Client: My target is a 3'(2'),5-bisphosphonucleoside 3'(2')-phosphohydrolase from Myxococcota. What is the site like?

Consultant: It is a mostly helical surface, mixing hydrophobic and charged side chains. All structures and binding outcomes here are computed predictions rather than measurements.

Client: The target sequence is: MAAGDGGAVAGRRRPGRPRGQLLPAERRDGEVQRRAGGRGGRAGAAVGAQRGDGRRDPAAALAARGQQLSLDRELACAIELARLAGAEAARMQRAELGVEMKPGDEPVTVADRRASELIVAGLAESFPGDPVISEELPPAPGALGAPRVWLVDPIDGTKDFIRGEDGYSVMIGLACDGVPTLGVVYQPAIDRLFWGTPAGSVVVHEGQTRRLAVSEVAAAADVRLVASKSHRARELDHVKRELGIDNELNIGSVGVKLCVIAAGLRDLYVNPAAKTKVWDTCAPEAILAPAGGRLSDLFGNPIDYTRELAHRRGLVASNGRVHDEVIAKLAPLFAHMVR

The starting minibinder, 94 residues long, is: MEKLAKALEKLDKKYPKYSNKQSVEIMARMLKSGDALEIVEKILRFYIRFLEKSDERDDPEVKKAIKHLKKLKKAVKKYRKGEFKDEDLDDVLD

Predicted starting complex, target first:
Amino acid sequence: MAAGDGGAVAGRRRPGRPRGQLLPAERRDGEVQRRAGGRGGRAGAAVGAQRGDGRRDPAAALAARGQQLSLDRELACAIELARLAGAEAARMQRAELGVEMKPGDEPVTVADRRASELIVAGLAESFPGDPVISEELPPAPGALGAPRVWLVDPIDGTKDFIRGEDGYSVMIGLACDGVPTLGVVYQPAIDRLFWGTPAGSVVVHEGQTRRLAVSEVAAAADVRLVASKSHRARELDHVKRELGIDNELNIGSVGVKLCVIAAGLRDLYVNPAAKTKVWDTCAPEAILAPAGGRLSDLFGNPIDYTRELAHRRGLVASNGRVHDEVIAKLAPLFAHMVR
Amino acid sequence: MEKLAKALEKLDKKYPKYSNKQSVEIMARMLKSGDALEIVEKILRFYIRFLEKSDERDDPEVKKAIKHLKKLKKAVKKYRKGEFKDEDLDDVLD
């Protein structure tokens, strides 16, 4: 154990995070004005004519197409659809606790279908050229290869939904050229909304809007782990021993787990036996990354949003600072997964 | 355009149960600038459909709100086509 002095809790000074203003406030105009000399001159920088470029920089891709970094259309639509779908899910959750459901229908299945119908139809109507992939829909061939694809999980964390608990969410993500670019994660039970774009990530809860930033925890041994509630992998105990950690919080929704890391409330998520799909990670990755965090498989590779729906090599999300150390310690334990 | 944004904000206050302040704020900016009016129109349509299918659809206040939302959606569409007149919002602003 390090003989660290009382400064072991270093505080905010170590990672020179500037004391910023609230993101949606008016100060954001200054940051939006980083093209200050050319608010109307965006055309000159839009010549990413090298289009056939499989590159992974979403800001460059958007600028090259002359589509500024403004995602107001997509964000307004995604937020509204998530809230409407969430309101219906919450209504049905309350009804299940005290009201009969029709024979043959399970409450969670009906809520998933209703939420999916609202979201998928709304996205298809608003953005008809964009494929929409939802947990409730078979993907069209080639949809993951499209320049823009919406990835939807109508209700993530169904065990919490069934139990009447707060840990489920509605998730709407947009991947551009295989990169999660916009994400909305909404918890209807407590009316907490997370969203992210390349310009930054925020949470809206109890009338307060706050910018998201990951924690400053810098050592794997100091992380506060967030893990699955209902399908906690036995391998996680081995992970905790290898990292030398004991602080664990359990949350149902994958999206919420990543969002609490984005908010600096937790530092690490590991799921070695992940059965998740790209629609479980797109939205929260689009929130986590602008907050300074990182998502990868167990071996440090980015999630591939262009070829496969399923995650086959586990998931690791972190505050970024601890990510490489965690991967170095954990990847050898799971080398058998590389097939 | 201010009148369209004011009408949207007024209707948001009448239905706080389904209110989405973040979405309303973004849409109000789009209405004030005149940008992306087609998206605002579609979002209003989603809300109307939601209310029409809700358990409260037969509540007289919900029916009135649906009527006003439909007038607002139509006014946004008329503005986008250059056909807007102030009277298109009479019942909504009153």
């Amino acid at each position: 154990m390090a003989a660290g002095d009382g400064g072991a809790v270093a505080g905010r000074r170590r990672p020179g995070r500037p004391r910023g203003q609230l993101l949606p406030a008016e100060r954001r105009d200054g940051e939006v004005q980083r093209r200050a000399g050319g608010r109307g001159g965006r055309a000159g920088a839009a010549v990413g004519a090298q289009r056939g470029d499989g590159r992974r920089d979403p800001a460059a891709a958007l600028a090259a197409r002359g589509q500024q970094l403004s995602l107001d259309r997509e964000l307004a639509c995604a937020i509204e659809l998530a809230r409407l779908a969430g309101a219906e899910a919450a209504r049905m959750q309350r009804a299940e606790l005290g009201v009969e459901m029709k024979p043959g229908d399970e409450p969670v299945t009906v809520a998933d279908r209703r939420a999916s119908e609202l979201i998928v139809a709304g996205l298809a109507e608003s953005f008809p050229g964009d494929p929409v992939i939802s947990e409730e829909l078979p993907p069209a061939p080639g949809a993951l290869g499209a320049p823009r694809v919406w990835l939807v999980d109508p209700i993530d964390g169904t065990k919490d939904f069934i139990r009447g608990e707060d840990g489920y969410s509605v998730m709407i993500g947009l991947a551009c050229d295989g990169v999660p670019t916009l994400g909305v994660v909404y918890q209807p039970a407590i009316d907490r909304l997370f969203w992210g774009t390349p310009a930054g990530s925020v949470v809206v809860h109890e009338g307060q809007t706050r910018r998201l930033a990951v924690s400053e925890v810098a050592a794997a041994a100091d992380v506060r782990l967030v893990a699955s509630k209902s399908h906690r992998a036995r391998e996680l105990d081995h992970v905790k021993r290898e990292l030398g950690i004991d602080n664990e919080l359990n949350i149902g929704s994958v999206g919420v787990k990543l969002c609490v890391i984005a908010a600096g409330l937790r530092d690490l998520y590991v799921n070695p036996a992940a059965k998740t799909k790209v629609w479980d990670t797109c939205a929260p990755e689009a929130i986590l990354a602008p907050a300074g965090g990182r998502l990868s498989d167990l071996f440090g590779n980015p999630i591939d949003y262009t070829r496969e729906l399923a995650h086959r090599r586990g998931l690791v999300a972190s505050n970024g600072r601890v990510h490489d150390e965690v991967i170095a310690k954990l990847a050898p334990l799971f080398a058998h997964m590389v097939r | 355009m201010e009148k369209l944004a004011k009408a949207l904000e007024k209707l948001d206050k009448k239905y706080p149960k389904y209110s989405n302040k973040q979405s309303v704020e973004i849409m109000a900016r789009m209405l004030k600038s005149g940008d992306a009016l087609e998206i605002v129109e579609k979002i209003l349509r989603f809300y109307i459909r939601f209310l029409e299918k809700s358990d409260e659809r037969d509540d007289p206040e919900v029916k009135k709100a649906i009527k006003h939302l439909k007038k607002l959606k139509k006014a946004v569409k008329k503005y986008r086509k250059g056909e807007f007149k102030d009277e298109d919002l009479d019942d909504v602003l009153d």

Each mutant is made from and compared with the best design so far, the baseline. What happens with binder Ser23 to Tyr?

Consultant: It is predicted to destabilize the complex greatly. Ser23, in helix 2, hydrogen-bonds to target Glu80. The mutant cannot be placed reliably, perhaps because a ring is too bulky for the space serine occupies.

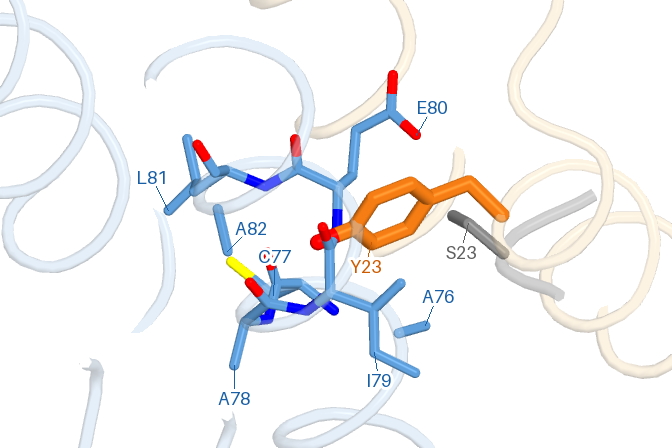
Binder Ser23 to Tyr near target Ala76, Ile79 and Glu80, with the old side chain gray, the new one orange and target residues blue. Each close-up shows one of several predicted models, with close polar atoms joined by dashes; a bond that most other predictions lack is treated as absent in the text.

Client: And binder Arg49 to Pro?

Consultant: That comes out far behind in the prediction. Arg49, in helix 3, forms a salt bridge with target Glu125. The mutant's placement is uncertain, but proline removes the charge and probably disturbs the helix too.

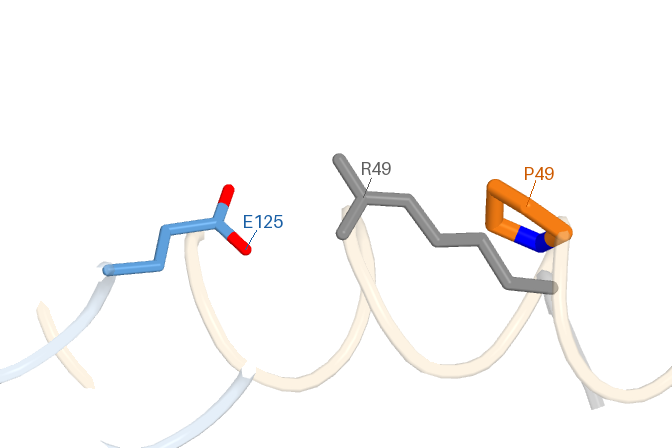
Binder Arg49 to Pro, with target Glu125.

Client: What about binder Ile43 to Val?

Consultant: It is expected to reduce affinity. Ile43, in helix 3, rests against target Ala76, Cys77 and Glu80. No dependable arrangement emerges with valine, which is one carbon smaller and may underfill that patch.

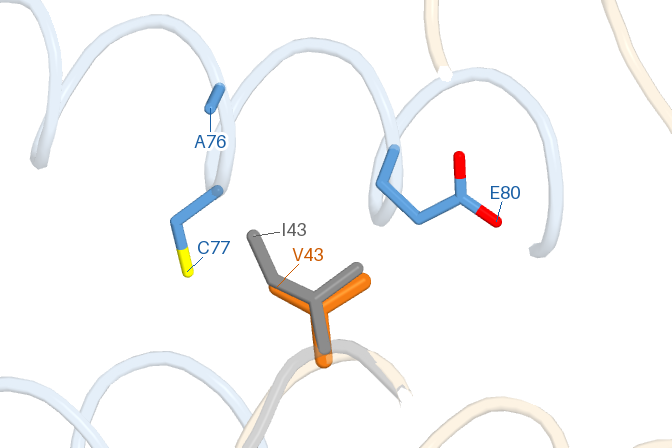
Binder Ile43 to Val beside target Ala76, Cys77 and Glu80.

Client: Suppose the binder takes both Ile26 to Phe and Tyr47 to Leu?

Consultant: The mutant is predicted to bind far more weakly. Ile26, in helix 2, contacts target Asp72, Leu75 and Ala76, while Tyr47, in helix 3, meets target Leu84. Either reshaped side chain could spoil the fit, and the mutant's position is too uncertain to say more.

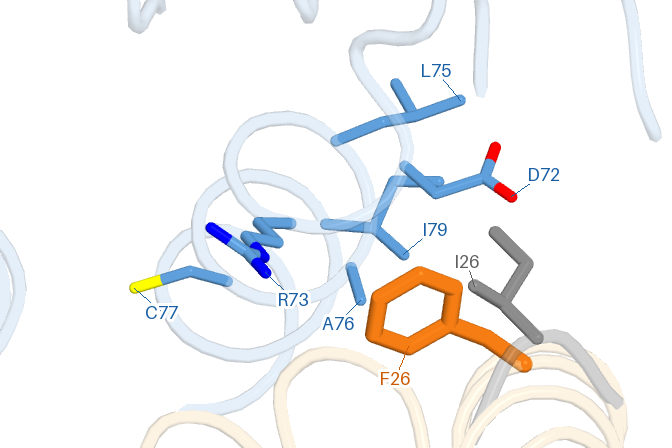
Binder Ile26 to Phe near target Asp72, Leu75 and Ala76.

Client: How does binder Gln22 to Glu fare?

Consultant: It is expected to enhance affinity greatly, and becomes the baseline. Both side chains lie against target Val204 from helix 2, so that contact doesn't explain the gain. The added negative charge may suit nearby target Arg83.

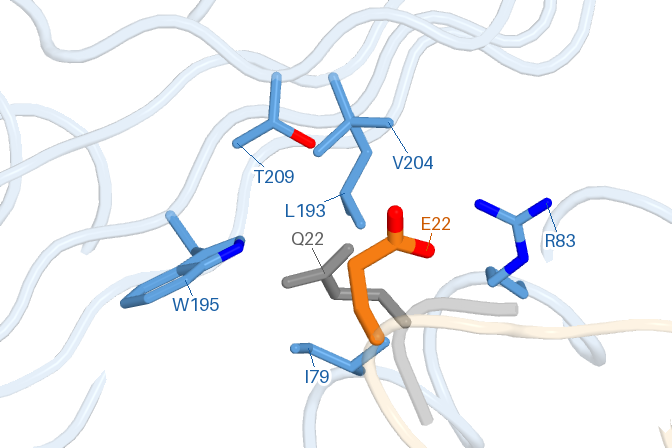
Binder Gln22 to Glu among target Ile79, Arg83, Leu193 and Val204.

Client: With Glu22 kept, what does binder Ile26 to Val do?

Consultant: Much weaker binding is predicted. Valine's contacts are uncertain, but it may be too short to cover target Asp72, Leu75 and Ala76 as isoleucine does.

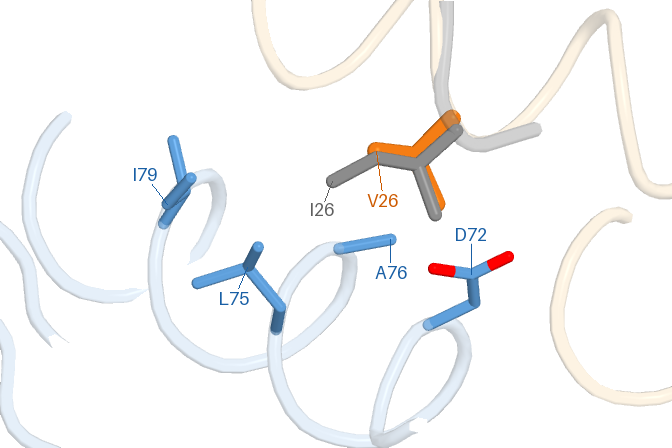
Binder Ile26 to Val beside target Asp72, Leu75, Ala76 and Ile79.

Client: And binder Ile26 to Glu?

Consultant: This is predicted to destabilize the complex severely, leaving no trustworthy placement. A carboxylate would plausibly be a poor partner for target Leu75 and Ala76, and could repel target Asp72.

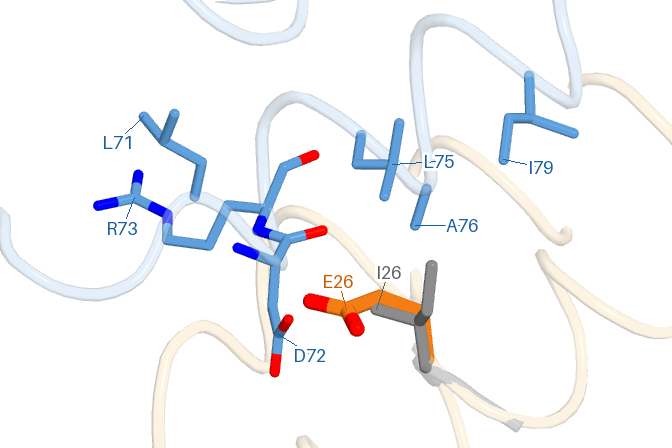
Binder Ile26 to Glu near target Asp72, Leu75 and Ala76.

Client: What of binder Asn20 to Ser?

Consultant: It comes out about level in the prediction, so the baseline keeps Asn20. This loop residue still touches target Arg83 as serine but loses its hydrogen bond to target Glu80, suggesting that bond is dispensable in this baseline.

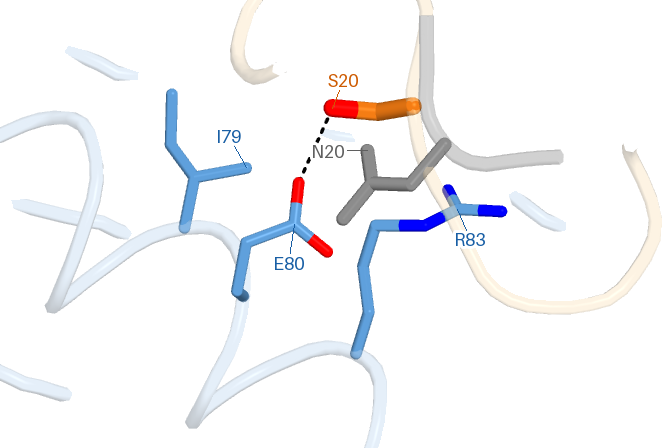
Binder Asn20 to Ser, with target Ile79, Glu80 and Arg83.

Client: How about binder Phe46 to Ile?

Consultant: The mutant is predicted to bind much more tightly, and Ile46 joins Glu22 in the baseline. From helix 3, isoleucine keeps the ring's contacts with target Leu81 and Gly122 but drops the one with Glu125. Elsewhere, binder Tyr18 now meets target Ala87, binder Asn20 hydrogen-bonds to the backbone of target Ile79, and binder Ser23 leans on that same residue. The smaller hydrophobic side chain may let the whole binder settle more closely.

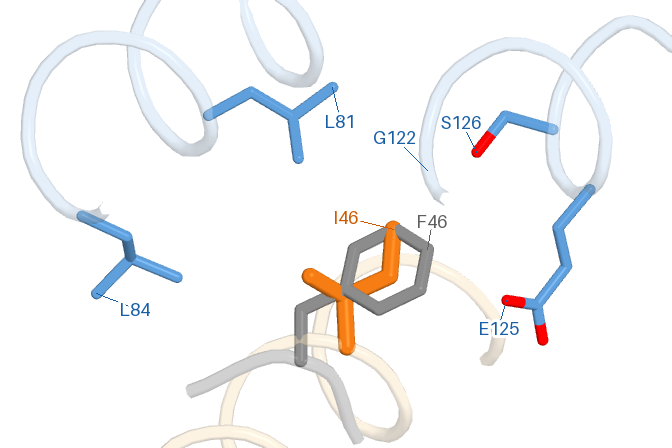
Binder Phe46 to Ile among target Leu81, Leu84, Gly122 and Glu125.

Client: What if binder Tyr18 to Asp comes with Asn20 to Arg?

Consultant: Together they are expected to reduce affinity. In the binder's loop, Asp18 loses tyrosine's contact with target Ala87. Arg20 trades hydrogen bonds to target Ile79, Glu80 and Arg83 for a salt bridge with Glu88, and lies against the like-charged target Arg91. The binder sits differently, and neither change can be blamed alone.

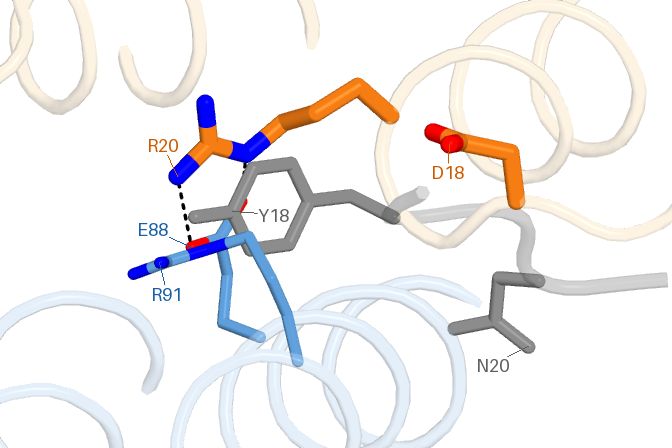
Binder Tyr18 to Asp and Asn20 to Arg, with target Glu88 and Arg91.

Client: And binder Asn20 to Tyr by itself?

Consultant: It falls far behind in the prediction. Tyrosine touches target Arg83 and Leu193 and hydrogen-bonds to Asp191, but gives up asparagine's hydrogen bonds. The binder shifts, possibly to accommodate the ring, so its Tyr18 leaves target Ala87 and its Glu22 leaves target Ile79 and Leu193.

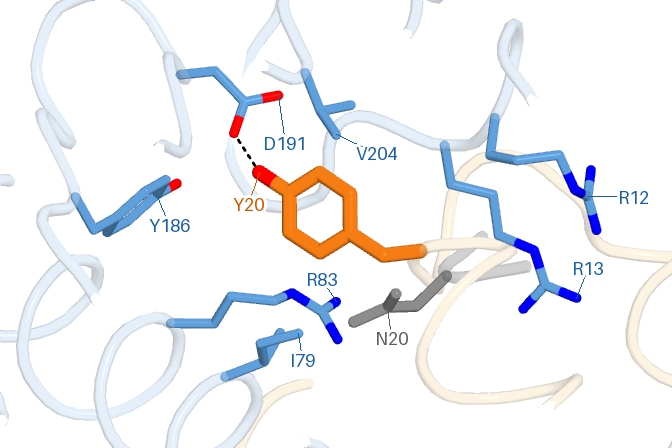
Binder Asn20 to Tyr near target Ile79, Arg83 and Asp191.

Client: What does binder Glu56 to Asp do?

Consultant: It is expected to reduce affinity sharply. Neither residue makes lasting contact with the target from this loop, so direct contacts don't explain the result. The binder does shift, and its Tyr18 parts from target Ala87.

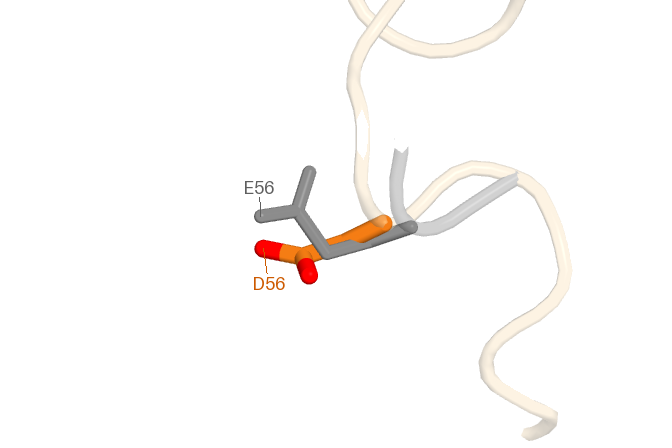
Binder Glu56 to Asp, with no target residue close enough to draw.

Client: How does binder Ile39 to Tyr compare?

Consultant: It is predicted to bind more weakly. Ile39, in helix 3, nestles against target Arg73, Ser126 and Phe127, whereas tyrosine misses Ser126. The binder moves, perhaps to make room, losing its Tyr18 contact and the hydrogen bond from its Lys42 to the backbone of target Glu125.

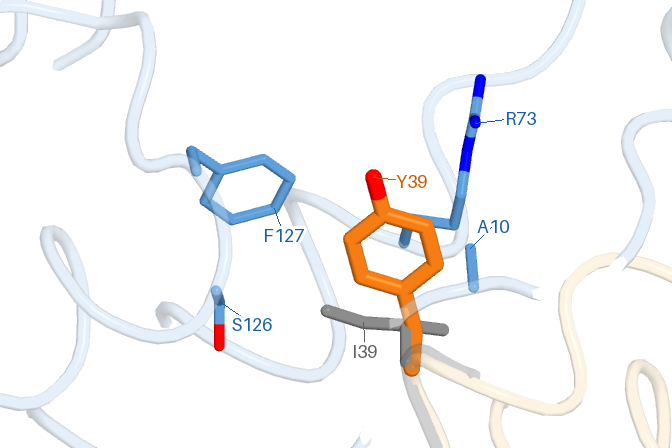
Binder Ile39 to Tyr beside target Arg73, Ser126 and Phe127.

Client: And binder Ile26 to His together with Arg49 to Ala?

Consultant: The pair is predicted to destabilize the complex greatly. His26 leaves isoleucine's patch to touch target Ile79 and hydrogen-bond to Glu80, while Ala49 cannot bridge to target Glu125. The displaced binder gains contacts, including a salt bridge from its Glu38 to target Arg73, but its Asn20 loses hydrogen bonds to target Ile79 and Glu80. Each change's share is unclear.

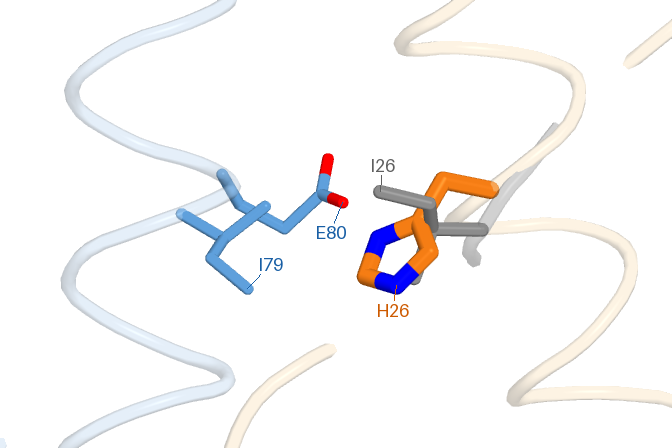
Binder Ile26 to His, with target Ile79 and Glu80.

Client: What about binder Ile39 to Val?

Consultant: That mutant comes out far behind in the prediction. Valine retains target Arg73 but loses Ser126 and Phe127, and binder Tyr18 again leaves target Ala87. Valine seems too short to span this part of the site.

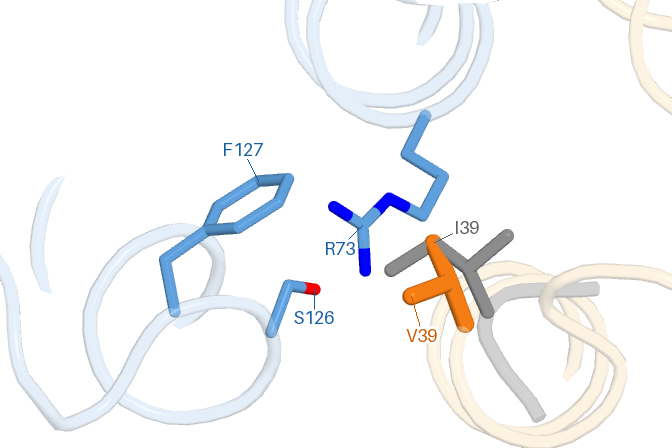
Binder Ile39 to Val near target Arg73, Ser126 and Phe127.

Client: Suppose the binder has Met1 to Gly and Ile39 to Gln?

Consultant: This is predicted to stabilize the complex, and both changes enter the baseline. Gln39 still lies against target Arg73 and adds hydrogen bonds to its backbone and to target Ser126, although the contact with target Phe127 and binder Lys42's hydrogen bond disappear. Binder position 1, in a loop, has no persistent target contact either way. Glutamine's reach and polar tip are the likelier explanation, but no mutant separates the two changes.

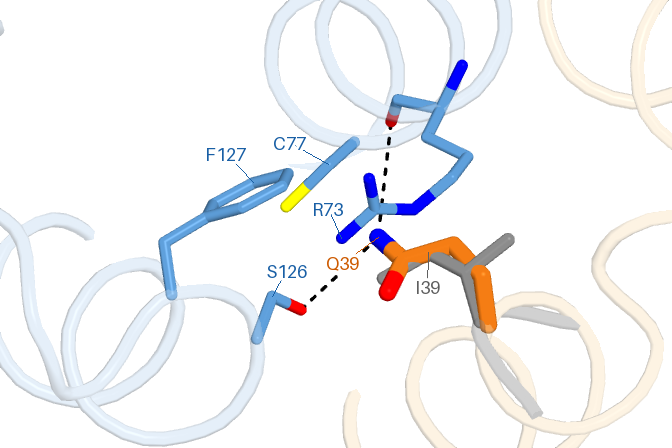
Binder Ile39 to Gln among target Arg73, Cys77, Ser126 and Phe127.

Client: And binder Asn20 to Lys?

Consultant: A large loss of affinity is expected. Lysine stays against target Glu80 and Arg83 but lacks asparagine's hydrogen bonds to Ile79 and Glu80. Binder Ser23 and Gln39 also lose their bonds to the target backbone, and binder Tyr18 its contact. A long, positive side chain may fit poorly beside target Arg83.

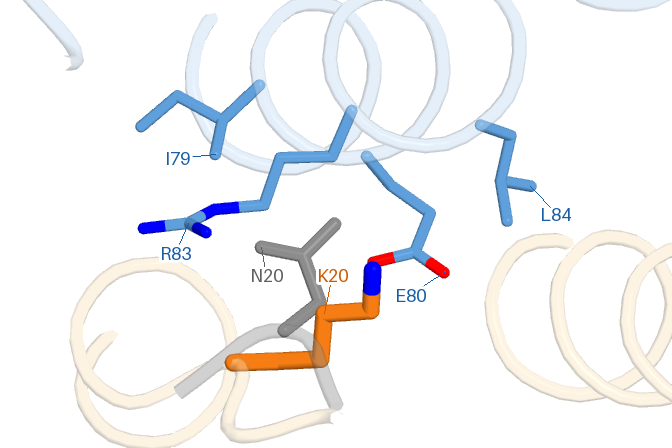
Binder Asn20 to Lys beside target Ile79, Glu80 and Arg83.

Client: Which design is best overall?

Consultant: The one carrying Met1 to Gly, Gln22 to Glu, Ile39 to Gln and Phe46 to Ile. It is predicted to bind far more tightly than the start, with a confidently modelled interface. Its sequence is: GEKLAKALEKLDKKYPKYSNKESVEIMARMLKSGDALEQVEKILRIYIRFLEKSDERDDPEVKKAIKHLKKLKKAVKKYRKGEFKDEDLDDVLD

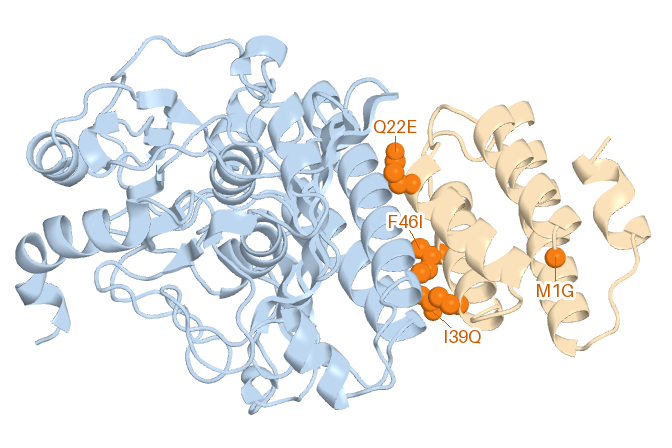
The whole final complex, with the target pale blue, the binder pale orange and side chains that differ from the start as orange spheres.

Client: So what does this target want from a binder?

Consultant: The predictions favor closely sized hydrophobic side chains: binder Ile26 on target Leu75 and Ala76, Ile43 on target Ala76 and Cys77, and Ile46 on target Leu81 and Gly122. Binder Tyr47 and Phe50 cover target Leu84, though neither is changed alone.

Around these, they favor complementary polar groups. In the best design, binder Glu22 forms a salt bridge with target Arg83, and binder Arg45 and Arg49 pair with target Glu125. Small polar residues suit binder positions 20 and 23, beside target Glu80, while position 39 appears to need to reach both target Arg73 and Ser126, as glutamine does.

In the binder, the predictions disfavor valine at 26, 39 or 43, glutamate at 26, tyrosine at 23 or 39, long or bulky residues at 20, and proline at 49. They also favor keeping Glu56 over aspartate, even though it makes no lasting contact with the target.